# Nanobody variants against a 2'-5' RNA ligase family protein

The target was a 2'-5' RNA ligase family protein from Actinomycetes.

Target sequence: MHPGHSVLQVPVPQLEYFVRARTEHYDPSYLSADTAHVHAHVTALGPFVAELTSDVDRRVAAIAAETPAFDFVLERVGRFADGIIHLVPEPDEPFRKLTARLAAEFPEHPPYAGRYADVAPHLTLDLLSPDVTEASTLALLDGVLPARCRATRLDLAWYQPHATGVLQSWRLA

Starting nanobody, numbered sequentially along the chain: QLQLVESGGGLVQAGGSMRLSCAASRNIMKMSMGWHRQAPGKQRELVAKITVGGTYYADSVKGRFTISRDNTKNTVYLQMNSLKVEDTAVYYCAAFSLFSDGNYWGQGTQVTVSS

Structure prediction before any mutation:
């Protein structure tokens, strides 16, 4: 029924163990058999194209080539109004610039399909529930945070039950 | 594969009520589920969302619409009361895929509110 969708994302392997476990908890059909796919990520632009064409590949490659690789730290836990618990990358400006460049190049694919006026860069961890809070999530990440990370590539991830994986990757400059 | 099928739409007079149903092909107890709508010439918008942590409503429908679910039937409902002409839209059931930044979508059901 659902054909799936793609997302341009920056992988964050340091949080893979946590995000993979929570993926299994909520919907194991989204666990990827593709060893190139990193479940933990910061979204650069999504939803994106339904099909990777040579034109899309070339246009994304050009943006990636103009984007310097950059460092960031994950330490601060936040929560959106709808209950999504996440990490806030610091500094977040390189992510914002990357998203702005991608959105300008692909105006037919506005961030989050236009549902949000301004979405701060973030790494999704969990969903608020009676058993899951910002505090309990922070406690589970004791010894992992602060995580010193480096954005070195941009992945085109495909999300579909039983078929999640990476369609293409581009190195940052 | 999660499949979502909406039902219950149709024609209703302003001030009336209608209940939409969304049947899911598998267990939805832990999922964030919602209803979105798209009026002619407008962007698709979130109307209501239900998670294990609670419910959330768009300001335009607060106090008039109620989202609920029956996990034993894998079904999500949208009770729509005090309907207005502005509520005319195609209503889509959605299941939020927390880590994919996307939704599973149903095919939609038309709700038409006449004056």
């Amino acid at each position: 029924m659902h054909p799936g969708h793609s997302v341009l994302q920056v992988p964050v392997p340091q949080l893979e163990y946590f995000v993979r476990a929570r993926t299994e908890h909520y919907d194991p059909s989204y666990l990827s058999a593709d060893t190139a796919h990193v479940h933990a990520h910061v979204t650069a632009l999504g939803p994106f194209v339904a099909e990777l064409t040579s034109d899309v590949d070339r246009r994304v490659a050009a943006i990636a080539a103009e984007t310097p690789a950059f460092d960031f730290v994950l330490e601060r836990v936040g929560r959106f109004a709808d209950g999504i618990i996440h990490l806030v990358p610091e500094p977040d400006e390189p992510f914002r610039k990357l998203t702005a460049r991608l959105a300008a190049e692909f105006p037919e694919h506005p961030p989050y399909a236009g549902r949000y006026a301004d979405v701060a860069p973030h790494l999704t961890l969990d969903l608020l529930s009676p058993d899951v809070t910002e505090a309990s999530t922070l406690a589970l990440l004791d010894g992992v945070l602060p995580a010193r990370c480096r954005a070195t590539r941009l992945d085109l991830a495909w999300y579909q039950p039983h078929a999640t994986g990476v369609l293409q990757s581009w190195r940052l400059a | 594969q999660l499949q979502l099928v909406e039902s219950g739409g149709g024609l209703v007079q302003a001030g009336g009520s209608m209940r939409l149903s969304c049947a899911a092909s598998r267990n939805i107890m832990k999922m964030s589920m919602g209803w979105h709508r798209q009026a002619p010439g407008k962007q698709r918008e979130l109307v209501a969302k239900i998670t294990v942590g609670g419910t959330y409503y768009a300001d335009s429908v607060k106090g008039r619409f109620t989202i609920s679910r029956d996990n034993t039937k894998n079904t999500v409902y949208l009770q729509m009361n005090s309907l207005k002409v502005e509520d005319t839209a195609v209503y889509y059931c959605a299941a939020f895929s927390l880590f994919s930044d996307g939704n599973y979508w149903g095919q939609g059901t038309q709700v038409t509110v006449s004056s």

All structures and binding effects described here were predicted by computation, and none was measured.

## Trial 1: p.Phe99Leu

With p.Phe99Leu in CDR3, the modelled interface deteriorated, and the starting design remained the baseline. Binder Phe99 had packed against target Val19, helix residues Arg22 and Thr23, and strand residues Thr124 and Leu125. The variant could not be placed reliably, but leucine, though hydrophobic, probably filled this space less well than an aromatic ring.

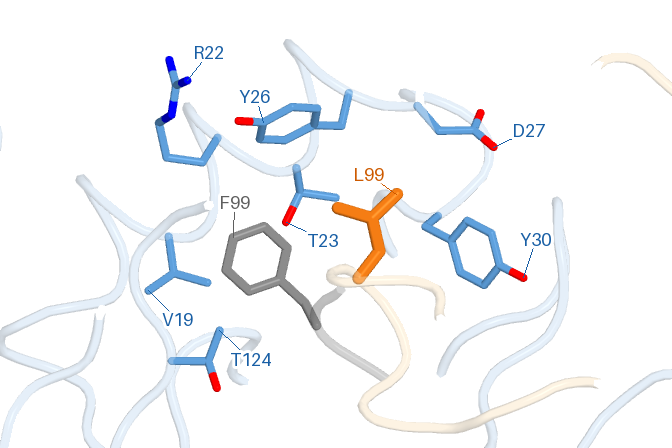
The p.Phe99Leu site near target Arg22, Thr23 and Thr124, with the old side chain gray, the new one orange and target residues blue. Here and below, any dashes link polar atoms that lie close in one sampled model; the text follows the consensus of the predictions, so the two can differ.

## Trial 2: p.Phe99Gln

The mutation p.Phe99Gln came out behind in the prediction and was dropped. No dependable pose emerged. Glutamine's flexible, polar side chain was presumably a poor substitute for the ring between the target's helix and strand.

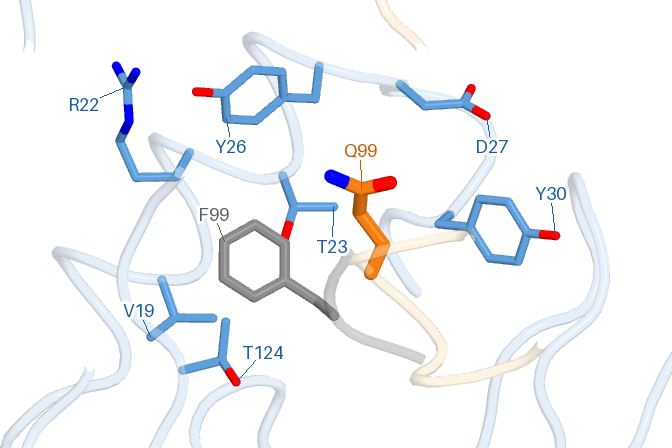
The p.Phe99Gln site with target Val19, Arg22, Thr23 and Thr124.

## Trial 3: p.Ser100Val

The prediction was essentially unchanged by p.Ser100Val in CDR3, so the baseline kept serine. Binder Ser100 had rested against target Tyr159 and hydrogen-bonded through its backbone to target His5. Valine traded the hydroxyl for a small nonpolar branch, to no evident benefit, and its contacts were uncertain.

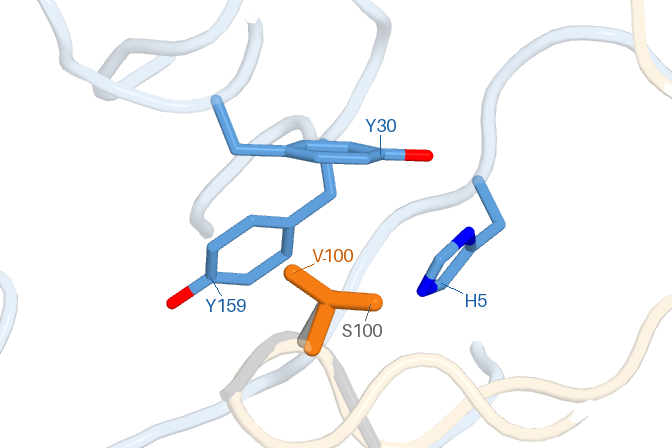
The p.Ser100Val site with target His5, Tyr30 and Tyr159.

## Trial 4: p.Ser100Thr

With p.Ser100Thr, the modelled interface improved, and this variant became the baseline. Binder Thr100 kept the contacts with target His5 and Tyr159 and added packing against target Tyr30. Elsewhere, binder Gln1 reached target Pro161 and binder Phe99 reached target Tyr26, while binder Thr51 lost target Leu127.

Threonine's extra methyl group plausibly suited the neighboring tyrosines. Because the similarly shaped valine had brought no gain, keeping the hydroxyl may also have mattered.

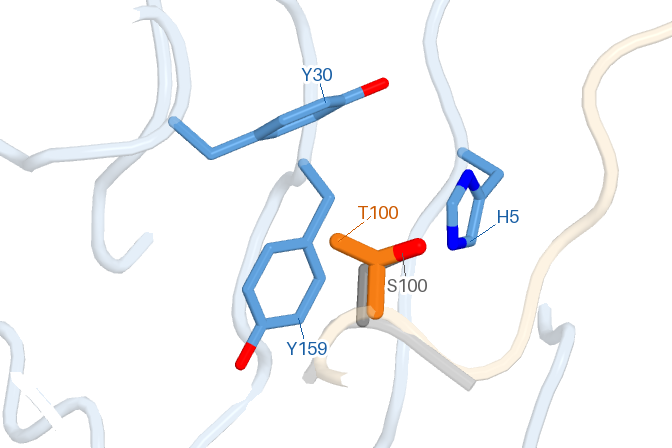
The p.Ser100Thr site with target His5, Tyr30 and Tyr159.

## Trial 5: p.Thr100Met

The p.Thr100Met variant came out behind in the prediction, so threonine stayed. Binder Thr100 had fitted against target Tyr30 and Tyr159, whereas methionine's placement was unresolved. Its longer chain, lacking a hydroxyl, may have been harder to accommodate there.

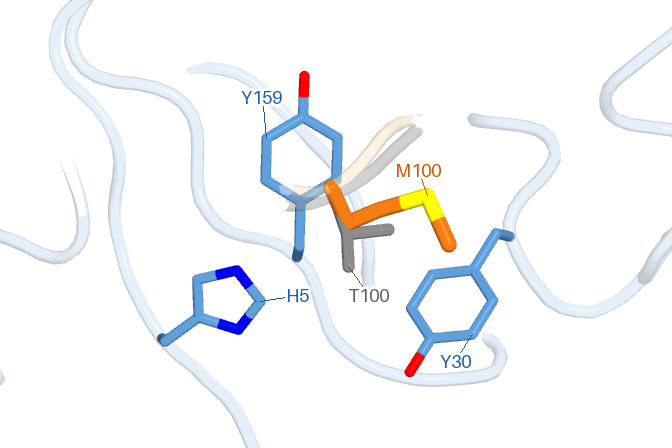
The p.Thr100Met site with target His5, Tyr30 and Tyr159.

## Trial 6: p.Met31Ile + p.Phe99Asp + p.Asp101His

Under p.Met31Ile + p.Phe99Asp + p.Asp101His, the modelled interface deteriorated sharply, and none was kept. In the baseline, CDR1 Met31 had only grazed target Leu127. In CDR3, Phe99 had packed between helix and strand, and Asp101 had hydrogen-bonded to target Thr43 and lain against target Tyr112.

The variant had no trustworthy pose. Putting a charge in place of the ring or losing the hydrogen-bonding carboxylate could each have been costly, but this trial did not separate the mutations.

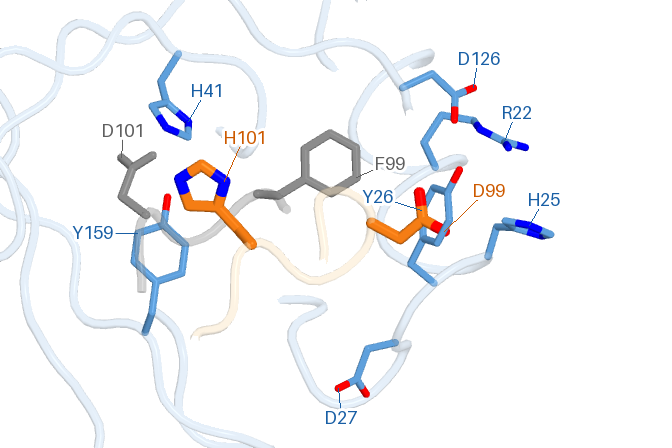
The mutations p.Phe99Asp + p.Asp101His laid onto the earlier design's pose, with target Arg22, Tyr26, His41 and Asp126.

## Trial 7: p.Lys30Ile + p.Gly53Trp + p.Leu98Gln

The combination p.Lys30Ile + p.Gly53Trp + p.Leu98Gln came out behind in the prediction and was set aside. CDR1 Lys30 had hydrogen-bonded to target His25 and touched target Tyr26, while CDR2 Gly53 had no consistent partner. CDR3 Leu98 had nestled among target Tyr26, Ile84, Thr124 and Asp126.

The new contacts could not be established. A lost hydrogen bond, added bulk in CDR2 and a polar amide at a packing position were all possible causes.

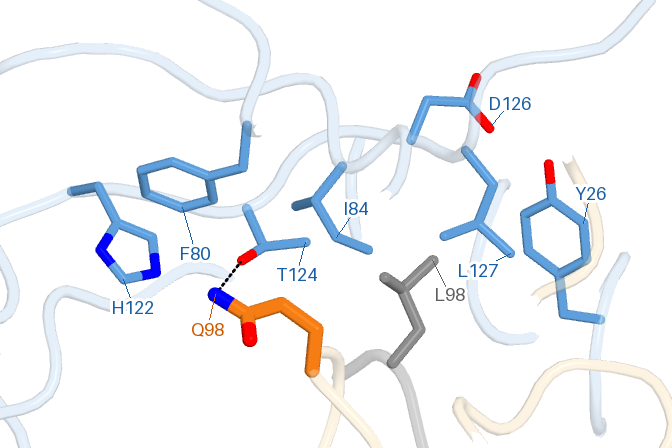
The p.Leu98Gln site with target Tyr26, Ile84, Thr124 and Asp126.

## Trial 8: p.Phe99Ser

With p.Phe99Ser, the design fell far behind in the prediction, and the baseline held. Binder Phe99 had contacted target Val19, Arg22, Thr23, Tyr26, Thr124 and Leu125. The variant's pose was uncertain, but a small, polar serine could hardly have covered that surface.

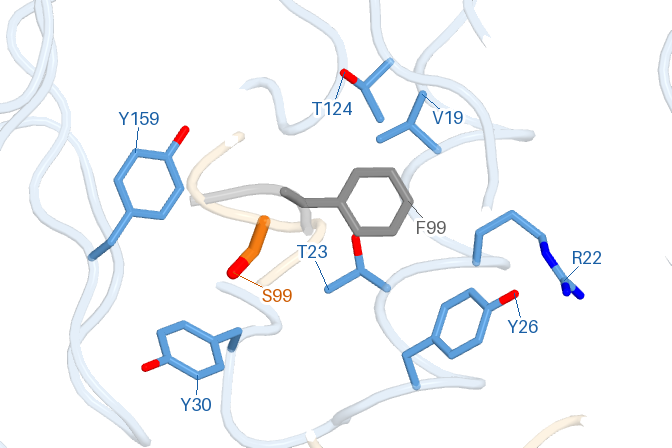
The p.Phe99Ser site with target Val19, Arg22, Thr23, Tyr26 and Thr124.

## Trial 9: p.Phe99Asp

On its own, p.Phe99Asp made the modelled interface deteriorate severely, and it was rejected. No reliable pose was found. Aspartate probably gave up the ring's packing while introducing a charge that is costly to bury. This mutation was therefore enough for a large loss like that of trial 6, although the other two mutations there were not shown to be harmless.

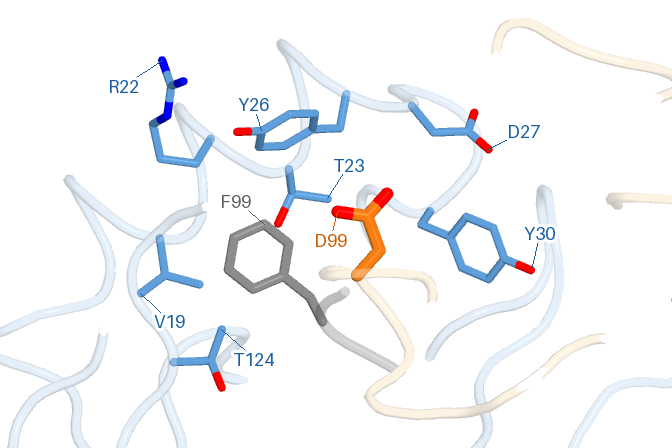
The p.Phe99Asp site with target Arg22, Thr23, Tyr26 and Asp27.

## Trial 10: p.Thr51Tyr

The CDR2 mutation p.Thr51Tyr came out ahead in the prediction and entered the baseline. Binder Thr51 had packed only against target Asp82, whereas Tyr51 also reached target Gly83, Leu127 and Leu128. Binder Gly53 gained a backbone-to-backbone hydrogen bond with target Leu128, and binder Lys49 settled against target Asp82.

The larger ring seemed to bridge two stretches of the target. These gains apparently outweighed binder Gln1 leaving target Pro161 and binder Tyr104 losing a hydrogen bond to target Asp27.

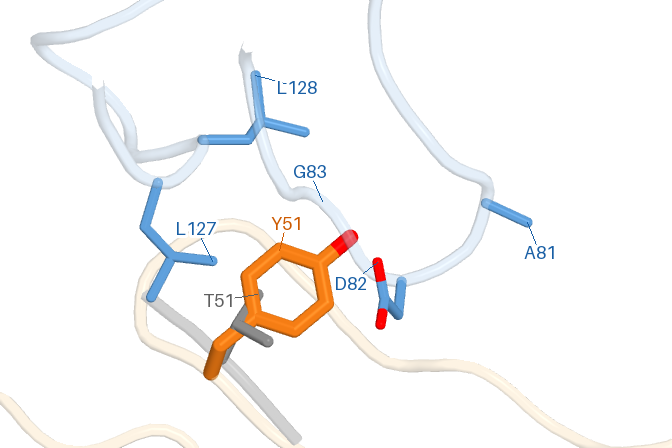
The p.Thr51Tyr site, with the old binder laid onto the new pose, beside target Asp82, Gly83, Leu127 and Leu128.

## Trial 11: p.Lys30Ile

With p.Lys30Ile alone, the modelled interface deteriorated greatly, leaving the baseline as it was. Binder Lys30 had lain against target His25 and hydrogen-bonded to its backbone. An isoleucine side chain cannot make that bond and may have found no compensating contact in this setting, though the variant could not be positioned with confidence.

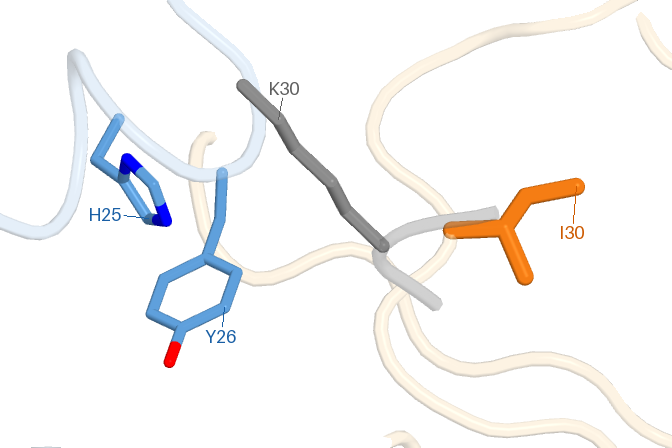
The p.Lys30Ile variant laid onto the earlier design's pose, with target His25 and Tyr26.

## Trial 12: p.Lys30Ile + p.Tyr51Thr + p.Tyr56Asp

Under p.Lys30Ile + p.Tyr51Thr + p.Tyr56Asp, the modelled interface improved, and all three were carried forward. The pose shifted. Binder Ile30 packed against target Tyr26 and Leu127, replacing lysine's contact with target His25. The restored Thr51 lost tyrosine's reach but touched target Asp82 and hydrogen-bonded to its backbone. CDR2 Tyr56 had covered target Ala81 and Asp82, while Asp56 had no stable partner.

In CDR1, Arg26 gained a hydrogen bond to target Ser29 and packing against target Pro161, and Met29 met target Tyr26. Binder Lys49 lost its packing and salt bridge with target Asp82, but binder Arg44 was no longer close to the like-charged target Arg115.

The same isoleucine had fared very badly in trial 11, so its effect depended on context. The CDR2 mutations may have permitted a pose that gave it hydrophobic partners, but no single mutation could be credited.

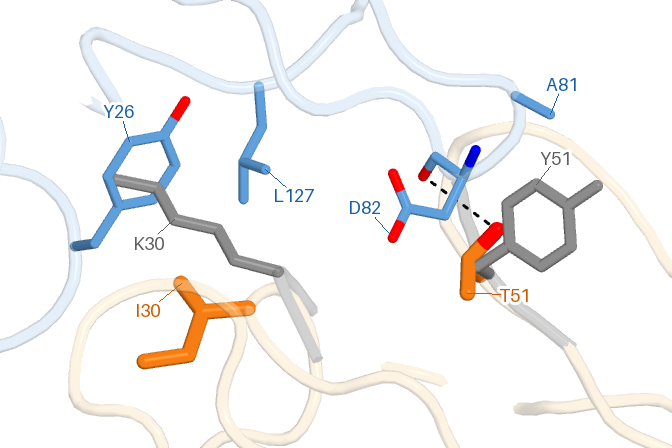
The mutations p.Tyr51Thr + p.Lys30Ile, with the old binder laid onto the new pose, beside target Tyr26, Ala81, Asp82 and Leu127.

## Trial 13: p.Lys49Trp

The CDR2 mutation p.Lys49Trp came out far behind in the prediction and was discarded. Binder Lys49 had only brushed target Tyr116, whereas Trp49 packed against target Ala81 and Asp82. Binder Ser32 gained a hydrogen bond to target Asp82, and binder Phe99 reached target Arg22 and Leu125.

However, binder Met29, Ile30 and Val52 lost their respective contacts with target Tyr26, Leu127 and Gly83. The bulky indole may have made its own contacts at the expense of more useful packing.

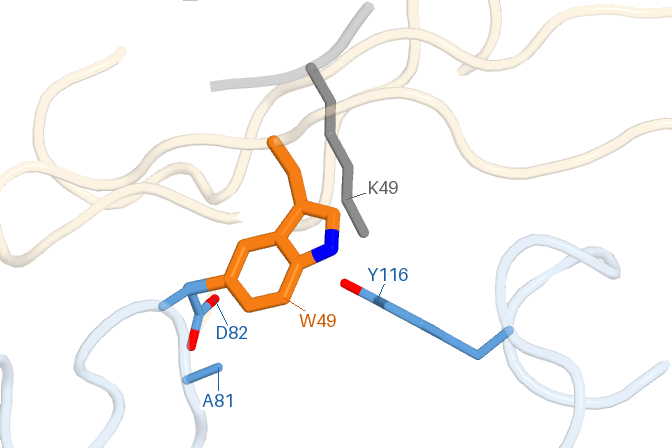
The p.Lys49Trp site with target Ala81, Asp82 and Tyr116.

## Trial 14: p.Arg26Ser

After p.Arg26Ser in CDR1, the prediction stayed about level, and the baseline retained arginine. Binder Arg26 had formed a salt bridge with target Asp27, hydrogen-bonded to target Ser29 and touched target Pro161. Serine made no lasting contact, so the contacts did not explain why the outcome held steady.

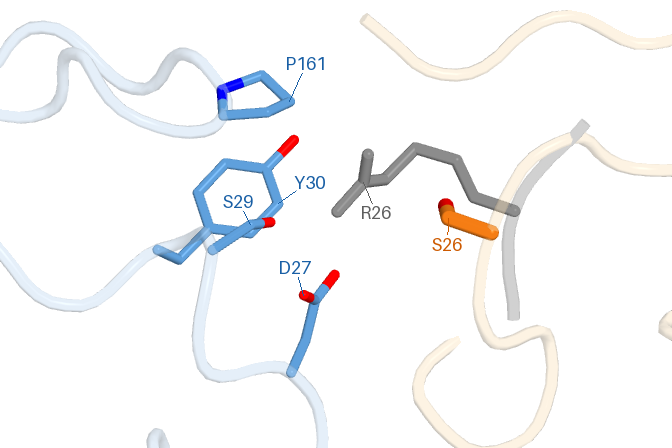
The p.Arg26Ser site with target Asp27, Ser29, Tyr30 and Pro161.

## Trial 15: p.Thr51Phe + p.Leu98Ser + p.Phe99Leu

Together, p.Thr51Phe + p.Leu98Ser + p.Phe99Leu made the modelled interface deteriorate steeply, and the baseline stood. In a shifted pose, binder Phe51 lost threonine's contacts with target Asp82 and merely skimmed target Tyr116. Binder Ser98 kept target Ile84 but lost target Leu127. Binder Leu99 touched only target Thr23, where phenylalanine had covered target Tyr26, Thr124, Asp126 and Leu127.

Binder Met31 gained target Asp82, while binder Gln1 and Arg26 lost contacts. Thinner CDR3 packing and the missing CDR2 hydrogen bond may both have contributed.

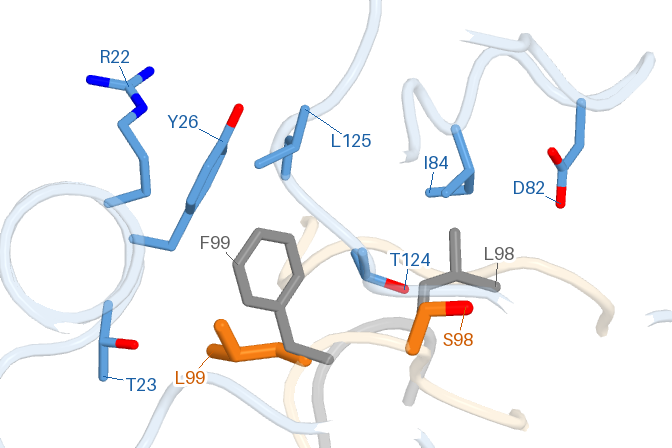
The mutations p.Phe99Leu + p.Leu98Ser with target Thr23, Tyr26, Ile84 and Thr124.

## Trial 16: p.Leu98Asp + p.Phe99Leu + p.Thr100Phe

The CDR3 combination p.Leu98Asp + p.Phe99Leu + p.Thr100Phe came out far behind in the prediction and was not retained. The pose moved, and binder Asp98 kept target Ile84 and hydrogen-bonded to target Thr124 but lost target Leu127. Binder Leu99 lay against target Arg22, Tyr26, Thr124 and Leu125. Binder Phe100 met target Thr23, Tyr26, Asp27 and Tyr30, giving up threonine's contacts with target His5 and Tyr159.

Contacts also rearranged at the binder's N terminus and CDR1. Plentiful new contacts apparently failed to offset a charge beside target Ile84 and the lost backbone bond to target His5, though the individual effects remained unknown.

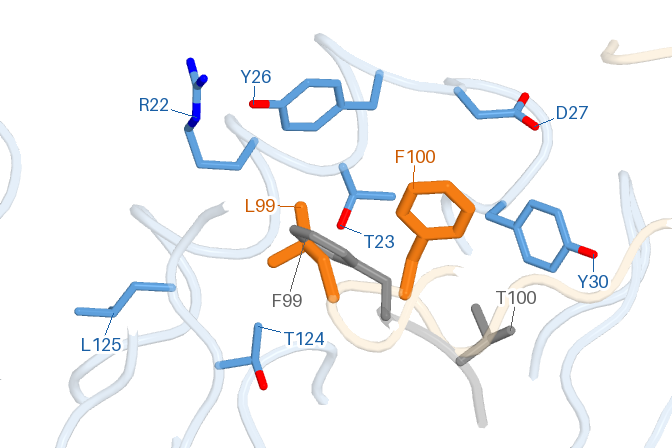
The mutations p.Phe99Leu + p.Thr100Phe with target Arg22, Thr23, Tyr26, Asp27 and Tyr30.

## Trial 17: p.Ala95Glu

With p.Ala95Glu in CDR3, the modelled interface deteriorated sharply, so alanine stayed. Binder Ala95 had hydrogen-bonded through its backbone to target Arg115. Glutamate might seem a natural partner for arginine, yet no convincing pose emerged. Its longer, charged side chain may have disturbed the base of CDR3.

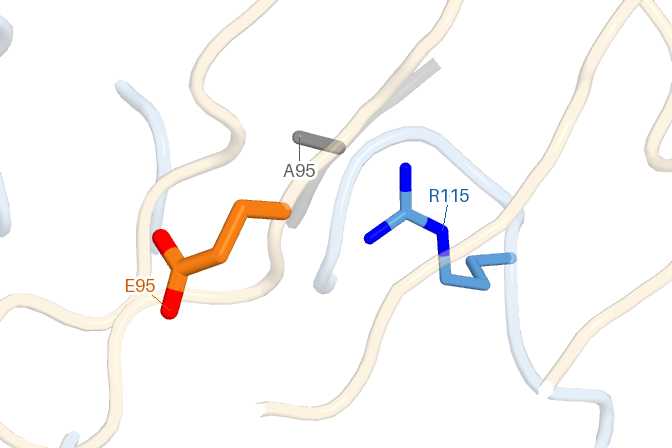
The p.Ala95Glu site with target Arg115.

## The best design and what the predictions favored

The best design was that of trial 12, which differed from the start by p.Lys30Ile + p.Tyr56Asp + p.Ser100Thr. It came out far ahead of the start in the prediction, with a confidently modelled interface.

Final sequence: QLQLVESGGGLVQAGGSMRLSCAASRNIMIMSMGWHRQAPGKQRELVAKITVGGTDYADSVKGRFTISRDNTKNTVYLQMNSLKVEDTAVYYCAAFSLFTDGNYWGQGTQVTVSS

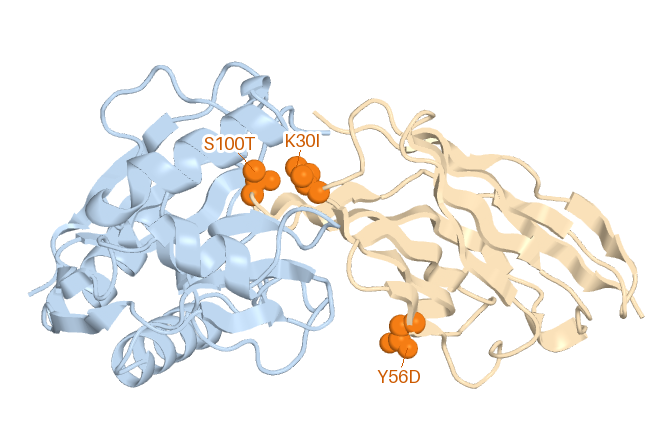
The whole final complex, with the target pale blue, the binder pale orange and side chains that differ from the start as orange spheres.

The predictions favored an interface centered on CDR3. Binder position 99 did best with phenylalanine, whose ring lay against target Tyr26, Thr124, Asp126 and Leu127. Position 100 preferred small, hydroxyl-bearing threonine beside target Tyr30 and Tyr159, and position 95 preferred alanine to glutamate. Hydrophobic Leu98 and hydrogen-bonding Asp101 also looked worth keeping, although they were changed only in combinations. Binder Phe96 packed against target loop residues Pro47, Tyr112, Arg115 and Tyr116 but was never varied.

Outside CDR3, the favored side chains depended on one another. Binder Tyr51 helped alongside Lys30 and Tyr56, whereas hydrophobic Ile30 came out ahead only together with Thr51 and Asp56. Binder Arg26 appeared dispensable despite its salt bridge.

The predictions disfavored smaller, polar or charged replacements for Phe99, methionine at position 100, glutamate at 95 and bulky tryptophan at 49.